Biochemist: The target is a bacterial small CPxCG-related zinc finger protein.

Target sequence: MHRSEAEELEQCASCGAEVAPEDRTFPISDEEVLCFACAVRRGGAFDDPHDRWSAPPDISDLVRTRP

Starting minibinder: HSPRERRIERYKRALEKIARQIEELVAGKRRLSAFEKFNLNYKFLKFKLIYRHLKKLGGADARERRILRRLRAIARRFLGQ

Computed backbone of the complex, before any changes:
Amino acid sequence: MHRSEAEELEQCASCGAEVAPEDRTFPISDEEVLCFACAVRRGGAFDDPHDRWSAPPDISDLVRTRP
Amino acid sequence: HSPRERRIERYKRALEKIARQIEELVAGKRRLSAFEKFNLNYKFLKFKLIYRHLKKLGGADARERRILRRLRAIARRFLGQ
């Protein structure tokens, strides 16, 4: 572990779980993402055949509207 | 191949796939529906996220930079960004 080839990971803005940038995530902004599990729990639906979200997750409590 | 080199290769492939999906989404269109704009924004944010990680690994070369410039132009046109 002292010198590892560990991937640099993102942390889910909701649960803190570490996710790789290429994982199926929902990016909230340029800086924040939701992991797939949190996105689905928040009402997100992913359309596998079309590789797209058919419904967005509810992120109203996560949006940083202040400067 | 090292884990770093494998990550770089994975990120480049992911970026190319997302770029193709964005190009297909907007192909031949003058306007996008609200649903299409939502998905364009999602894909563009995803592209930028992966690009940022690729850049930190030192793997972003001229090709990826050109793709990003093209996608930024698409986002400006259809999303007003």
């Amino acid at each position: 572990m002292h010198r590892s080839e560990a991937e640099e990971l993102e942390q889910c803005a909701s649960c803190g779980a570490e996710v790789a940038p290429e994982d199926r995530t929902f990016p909230i902004s340029d800086e924040e993402v939701l992991c797939f599990a949190c996105a689905v729990r928040r009402g997100g639906a992913f359309d596998d055949p079309h590789d797209r979200w058919s419904a967005p997750p509810d992120i109203s409590d996560l949006v940083r509207t202040r400067p | 191949h090292s884990p770093r080199e494998r990550r770089i290769e994975r990120y480049k492939r992911a970026l190319e796939k997302i770029a193709r999906q964005i190009e297909e989404l907007v192909a031949g269109k003058r306007r996008l529906s609200a649903f299409e704009k939502f998905n364009l924004n999602y894909k563009f944010l995803k592209f930028k996220l992966i690009y940022r990680h690729l850049k930190k690994l030192g793997g972003a070369d001229a090709r990826e930079r050109r793709i990003l410039r093209r996608l930024r132009a698409i986002a400006r046109r259809f999303l007003g960004q």

Structural biologist: Every structure here is modelled, and every effect on binding is a prediction rather than a measurement.

Biochemist: The first mutant is F38D+K43Y. On binder helix 2, F38 rests against target F26, W53 and P56, while K43 hydrogen-bonds to the target's D51 backbone. Could these edits cost the binder some of its predicted grip?

Structural biologist: Yes, the modelled grip loosens greatly, so the starting design remains our baseline. Binder D38 finds no steady partner, while Y43 shifts to the target's H50 backbone and R52. Stripping an aromatic ring from a nonpolar patch probably hurts, though neither edit is isolated.

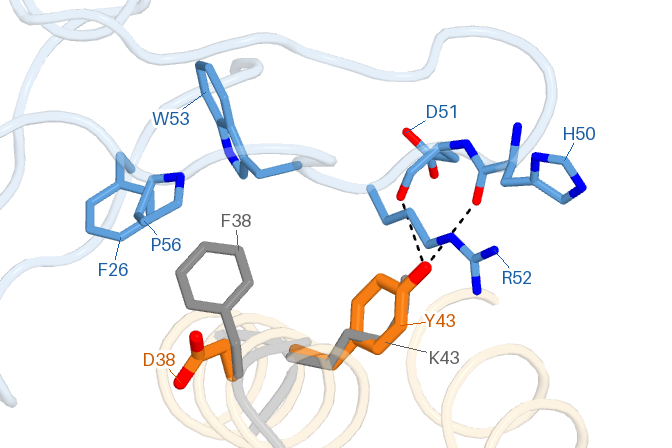
F38D+K43Y near target F26, H50, D51, R52, W53 and P56, with old side chains gray, new ones orange and target residues blue. Here and below, any dashes link polar atoms that lie close in one sampled model; the description keeps to bonds found in a majority of the models.

Biochemist: Binder K17, on helix 1, forms a salt bridge with target D51, and binder F35, on helix 2, touches target R52 and S54. What does K17R+F35D do to predicted affinity?

Structural biologist: It leaves it about the same, and we keep the baseline. Binder R17 only grazes target D51, while binder D35 pairs with target R52. That new salt bridge may offset the losses.

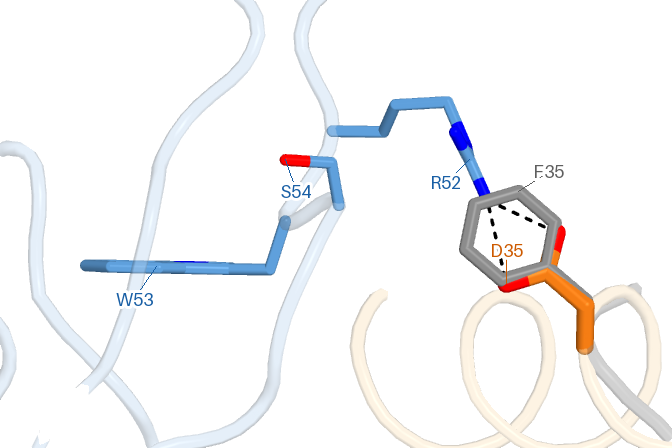
F35D beside target R52, W53 and S54.

Biochemist: F35M replaces that same ring beside target R52 and S54. True or false: it is predicted to bind less tightly than the baseline.

Structural biologist: False; predicted binding is tighter, and this becomes the baseline. Binder M35 lies against target S54 and P56, and binder Y42 gains target F46, although binder K17 loses its salt bridge. A flexible nonpolar chain may reach the proline more easily than a rigid ring.

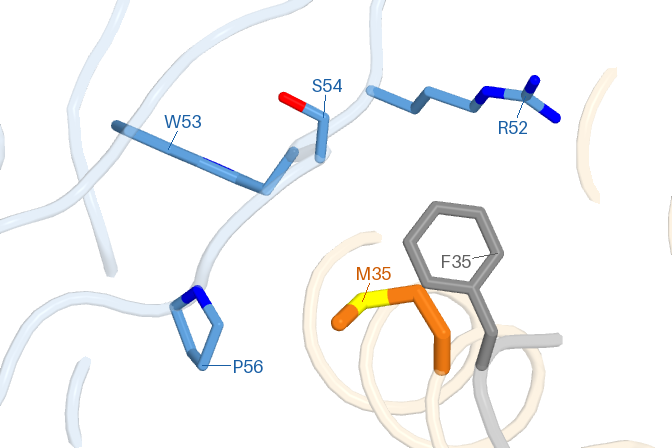
F35M among target R52, W53, S54 and P56.

Biochemist: Binder H53, on helix 2, touches target E8 and P21 and hydrogen-bonds to E10. Binder L79, on helix 3, has no steady target contact. Would H53F+L79F bind any differently in the model?

Structural biologist: Yes, it is predicted to bind more weakly. Binder F53 sits against target E10 and P21 without the hydrogen bond, and binder F79 stays off the interface. I suspect the lost bond, but cannot exclude an effect of L79F.

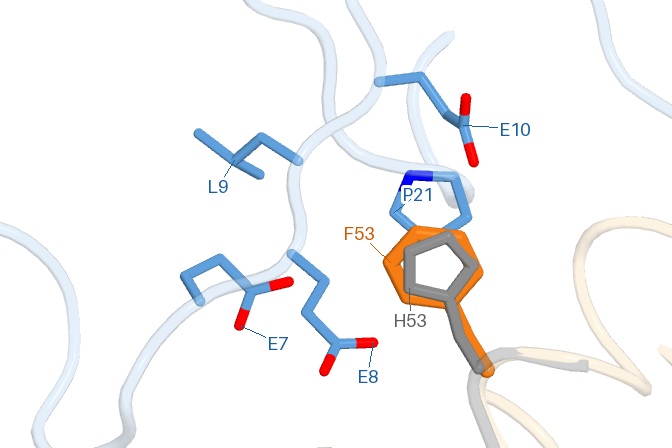
H53F with target E7, E8, L9, E10 and P21.

Biochemist: Binder A14, on helix 1, has no lasting contact with the target. What is the expected effect of A14K?

Structural biologist: Essentially none on predicted binding, so alanine stays. Binder K14 reaches target E22, and binder Y11 gains a hydrogen bond to it. Such polar contacts may only just repay the cost of displacing water.

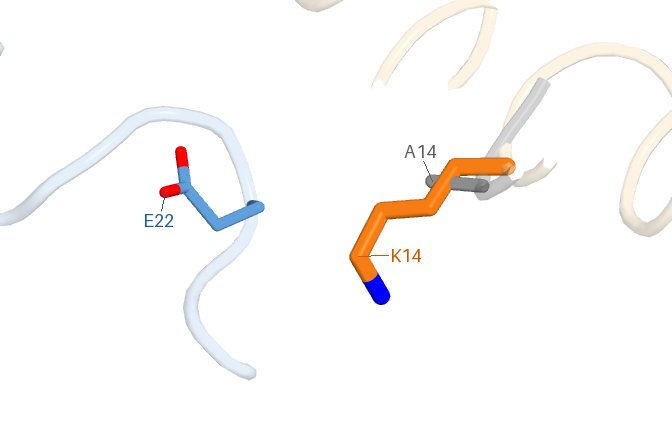
A14K next to target E22.

Biochemist: Binder M35 lies against target S54 and P56. Could M35E loosen the modelled grip?

Structural biologist: Yes, the predicted grip loosens. Binder E35 merely brushes target R52, and binder Y42 loses target F46. Glutamate has a similar length, but its charge probably makes it a poor partner for the proline.

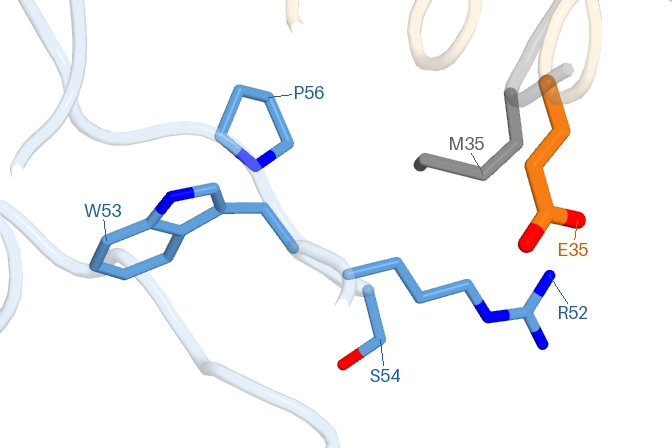
M35E near target R52, W53, S54 and P56.

Biochemist: What does H53I do to computed affinity, given the histidine's packing with target E8 and P21 and its bond to E10?

Structural biologist: It reduces it sharply. Binder I53 still touches target E8 and P21, but the hydrogen bond goes, and binder L49 loses target P21. The branched side chain may disturb neighbouring packing as well as removing a polar contact.

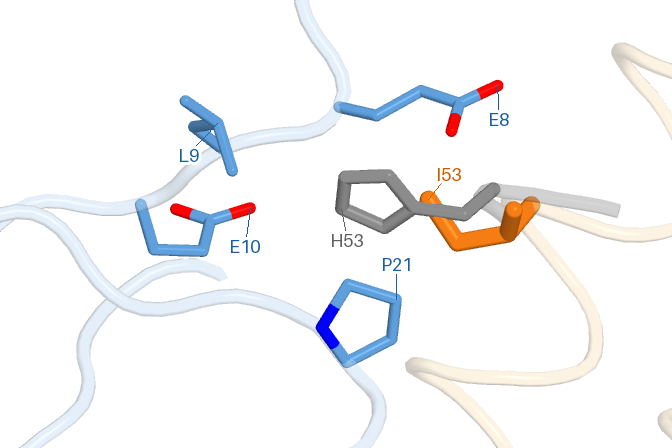
H53I beside target E8, L9, E10 and P21.

Biochemist: Binder K17 now only grazes target D51, while binder L49, on helix 2, meets target E10 and P21. True or false: K17Q+L49Y is predicted to bind less tightly than the baseline.

Structural biologist: True, far less tightly in the model. Binder Q17 has no steady partner. Binder Y49 adds target A20 and a bond to the V19 backbone, but binder H53 loses target E8 and its bond to E10. The bulky tyrosine may displace the histidine, though the edits are not separated.

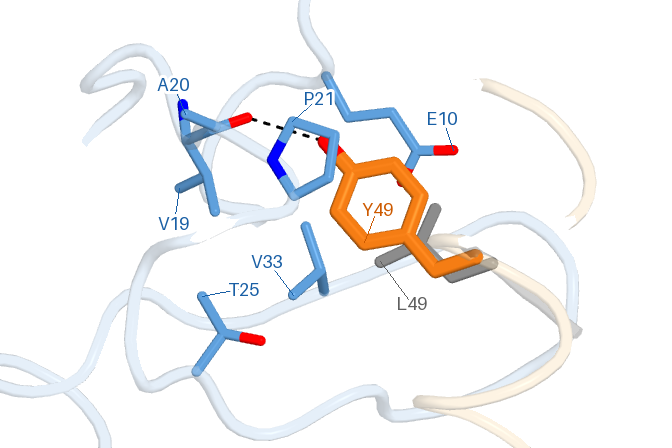
L49Y among target E10, V19, A20, P21, T25 and V33.

Biochemist: Binder R10, on helix 1, forms a salt bridge with target E22. Binder L45, on helix 2, nestles against target P27, S29 and D30. Would R10N+L45F change predicted binding?

Structural biologist: Yes, it is predicted to be much weaker. The binder's placement is too uncertain to describe new contacts. Losing the charge pair or crowding the leucine's site could each contribute.

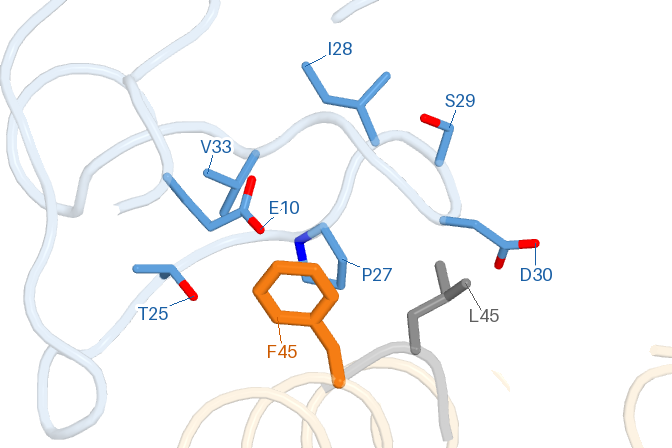
L45F with nearby target residues, including P27, I28, S29 and D30.

Biochemist: Binder L49 touches target E10 and P21, and its helix neighbour I50 touches target P21 and E22. What is the expected effect of L49M+I50V?

Structural biologist: Binding is expected to stay about level, so the baseline stands. Binder M49 adds target V33, binder V50 gives up target E22, and binder K56 loses its salt bridge to target E8. Gains and losses may cancel.

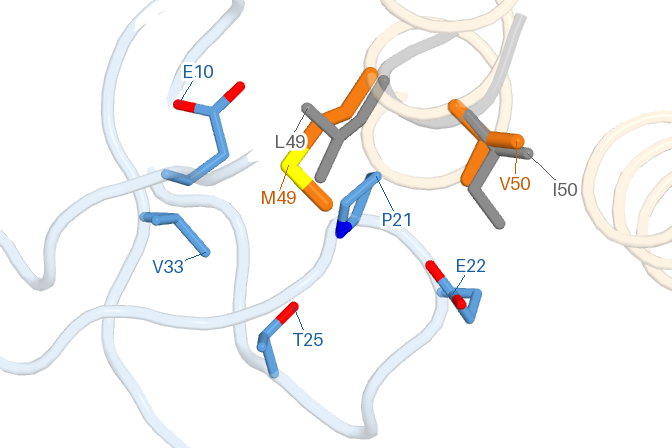
L49M+I50V near target E10, P21, E22, T25 and V33.

Biochemist: Binder F38 sits against target F26, W53 and P56. Could F38Y cost some predicted grip?

Structural biologist: Yes, the modelled grip weakens. Binder Y38 keeps target F26 and P56 but loses W53. The added hydroxyl probably fits this nonpolar patch poorly.

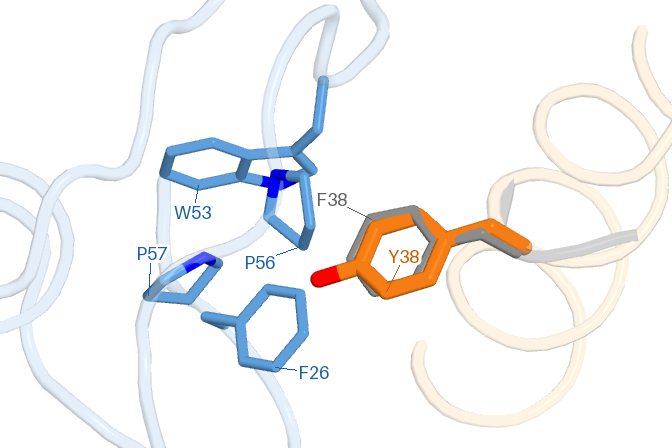
F38Y beside target F26, W53, P56 and P57.

Biochemist: H53L replaces the histidine bonded to target E10. What does it do to predicted affinity?

Structural biologist: It lowers it. Binder L53 touches target E10 and P21, but its side chain cannot hydrogen-bond. Packing alone again seems insufficient here.

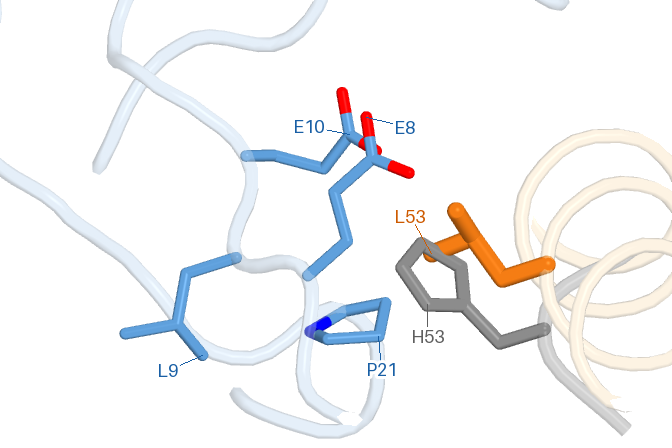
H53L with target E8, L9, E10 and P21.

Biochemist: That histidine contacts two target acids, E8 and E10. True or false: H53R is predicted to bind less tightly than the baseline.

Structural biologist: True, computed binding is weaker. Yet binder R53 forms salt bridges with both acids and bonds to the target's E8 backbone, so the contacts don't explain the loss. Perhaps histidine's compact shape matters alongside its polarity.

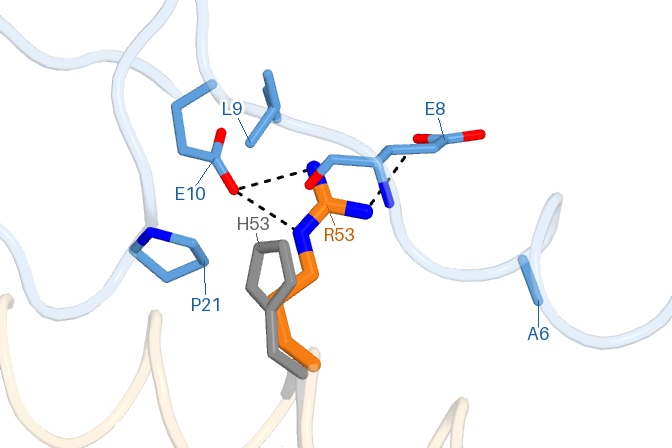
H53R among target A6, E8, L9, E10 and P21.

Biochemist: Binder M35 meets target S54 and P56, and binder I50 meets target P21 and E22. Would M35W+I50Y bind any differently in the model?

Structural biologist: Yes, it is predicted to bind more weakly. Binder W35 lies against target R52, and binder Y50 touches target P21 and bonds to T25. The binder shifts, and its N39 and K46 lose bonds to the target's W53 and P21 backbones. Either larger ring might force that movement.

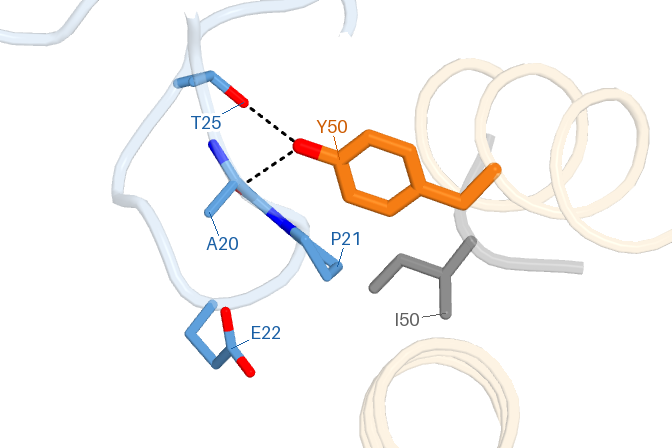
I50Y near target A20, P21, E22 and T25.

Biochemist: Binder K43 bonds to the target's D51 backbone, and binder H53 to target E10. What effect is expected from K43R+H53F?

Structural biologist: It is expected to diminish binding greatly. Binder R43 adds a salt bridge to target D51 and a bond to the H50 backbone. However, binder F53 lacks the bond to target E10, and binder K56 loses target E8. Those losses may dominate, but the drop exceeds that with H53F+L79F, so K43R may contribute.

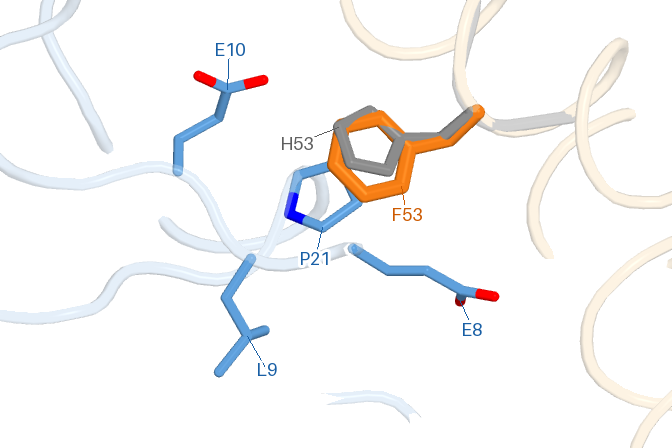
H53F beside target E8, L9, E10 and P21.

Biochemist: Binder Q21, on helix 1, hydrogen-bonds to target D51. Binder K46, on helix 2, bonds to target T25 and the backbones of P21 and D23. Could Q21R+K46L cost some predicted grip?

Structural biologist: No, the modelled grip tightens, and this becomes the baseline. Binder R21 and K43 both form salt bridges with target D51, while binder L46 only skims target P21, T25 and P27. The charge pairing may help, and leucine may avoid the cost of stripping water from lysine, but neither edit can take sole credit.

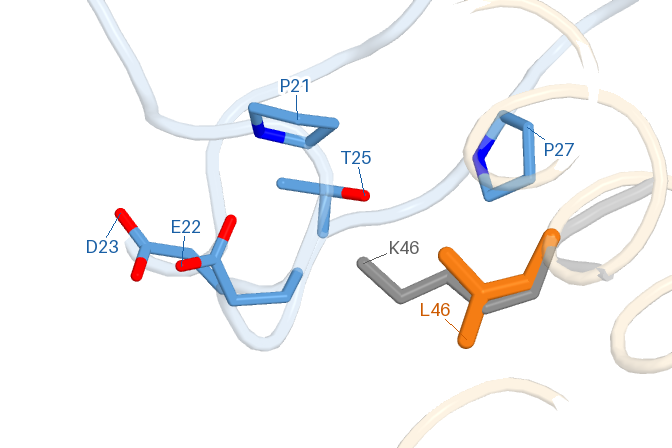
K46L among target P21, E22, D23, T25 and P27.

Biochemist: Binder K43 now holds target D51 by both a backbone bond and a salt bridge. Binder K55, also on helix 2, has no steady target partner. What does K43Y+K55R do to predicted affinity?

Structural biologist: It leaves it roughly unchanged, so neither edit is kept. Binder Y43 retains the backbone bond without the salt bridge, and R55 stays free. Added packing between binder R21 and target D51 may compensate.

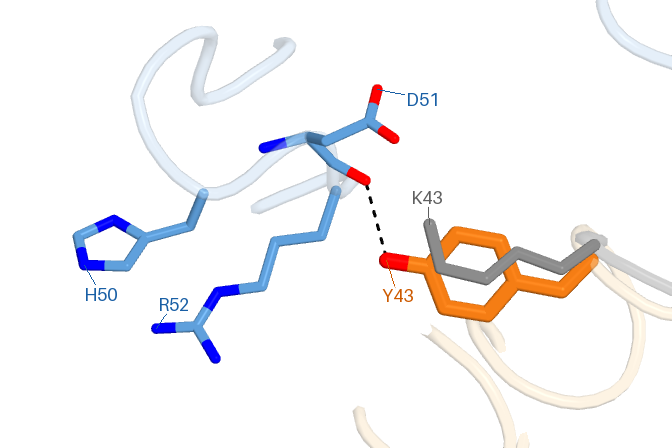
K43Y next to target H50, D51 and R52.

Biochemist: Which design comes out best overall?

Structural biologist: The one carrying F35M+Q21R+K46L, which is predicted to bind far better than the start, with a confidently modelled interface.

Its sequence: HSPRERRIERYKRALEKIARRIEELVAGKRRLSAMEKFNLNYKFLLFKLIYRHLKKLGGADARERRILRRLRAIARRFLGQ

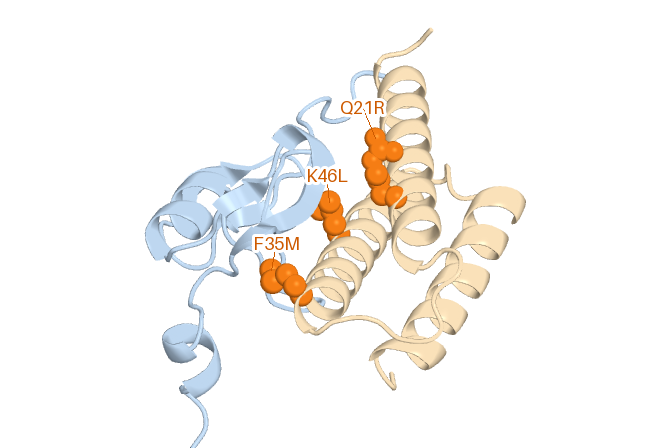
The final complex, with the target pale blue, the binder pale orange and binder R21, M35 and L46 as orange spheres.

Biochemist: So what does this target want from a binder?

Structural biologist: The predictions favor an interface carried by binder helix 2. At one end, flexible M35 and aromatic F38 and Y42 cover the target's nonpolar surface around F26, W53 and P56, while binder N39 bonds to the target's W53 backbone. Further along, moderately sized aliphatic residues at binder positions 45, 49 and 50 meet target P27 and P21. At binder position 53, histidine bonded to target E10 fares better than every replacement tried.

Around that core, the models favor positive side chains facing acids: binder R21 and K43 with target D51, binder R10 with target E22, and binder K48 with target D30. The charge at binder position 43 appears dispensable in the final design, and leucine at 46 is supported only alongside R21.

The predictions argue against glutamate at binder position 35, added polarity at 38 and replacing H53. Mutants with aromatic rings at 45, 49 or 50 also fare worse, although each carries a second edit. Extra contacts alone are a poor guide, so favor side chains that fit without disturbing their neighbours.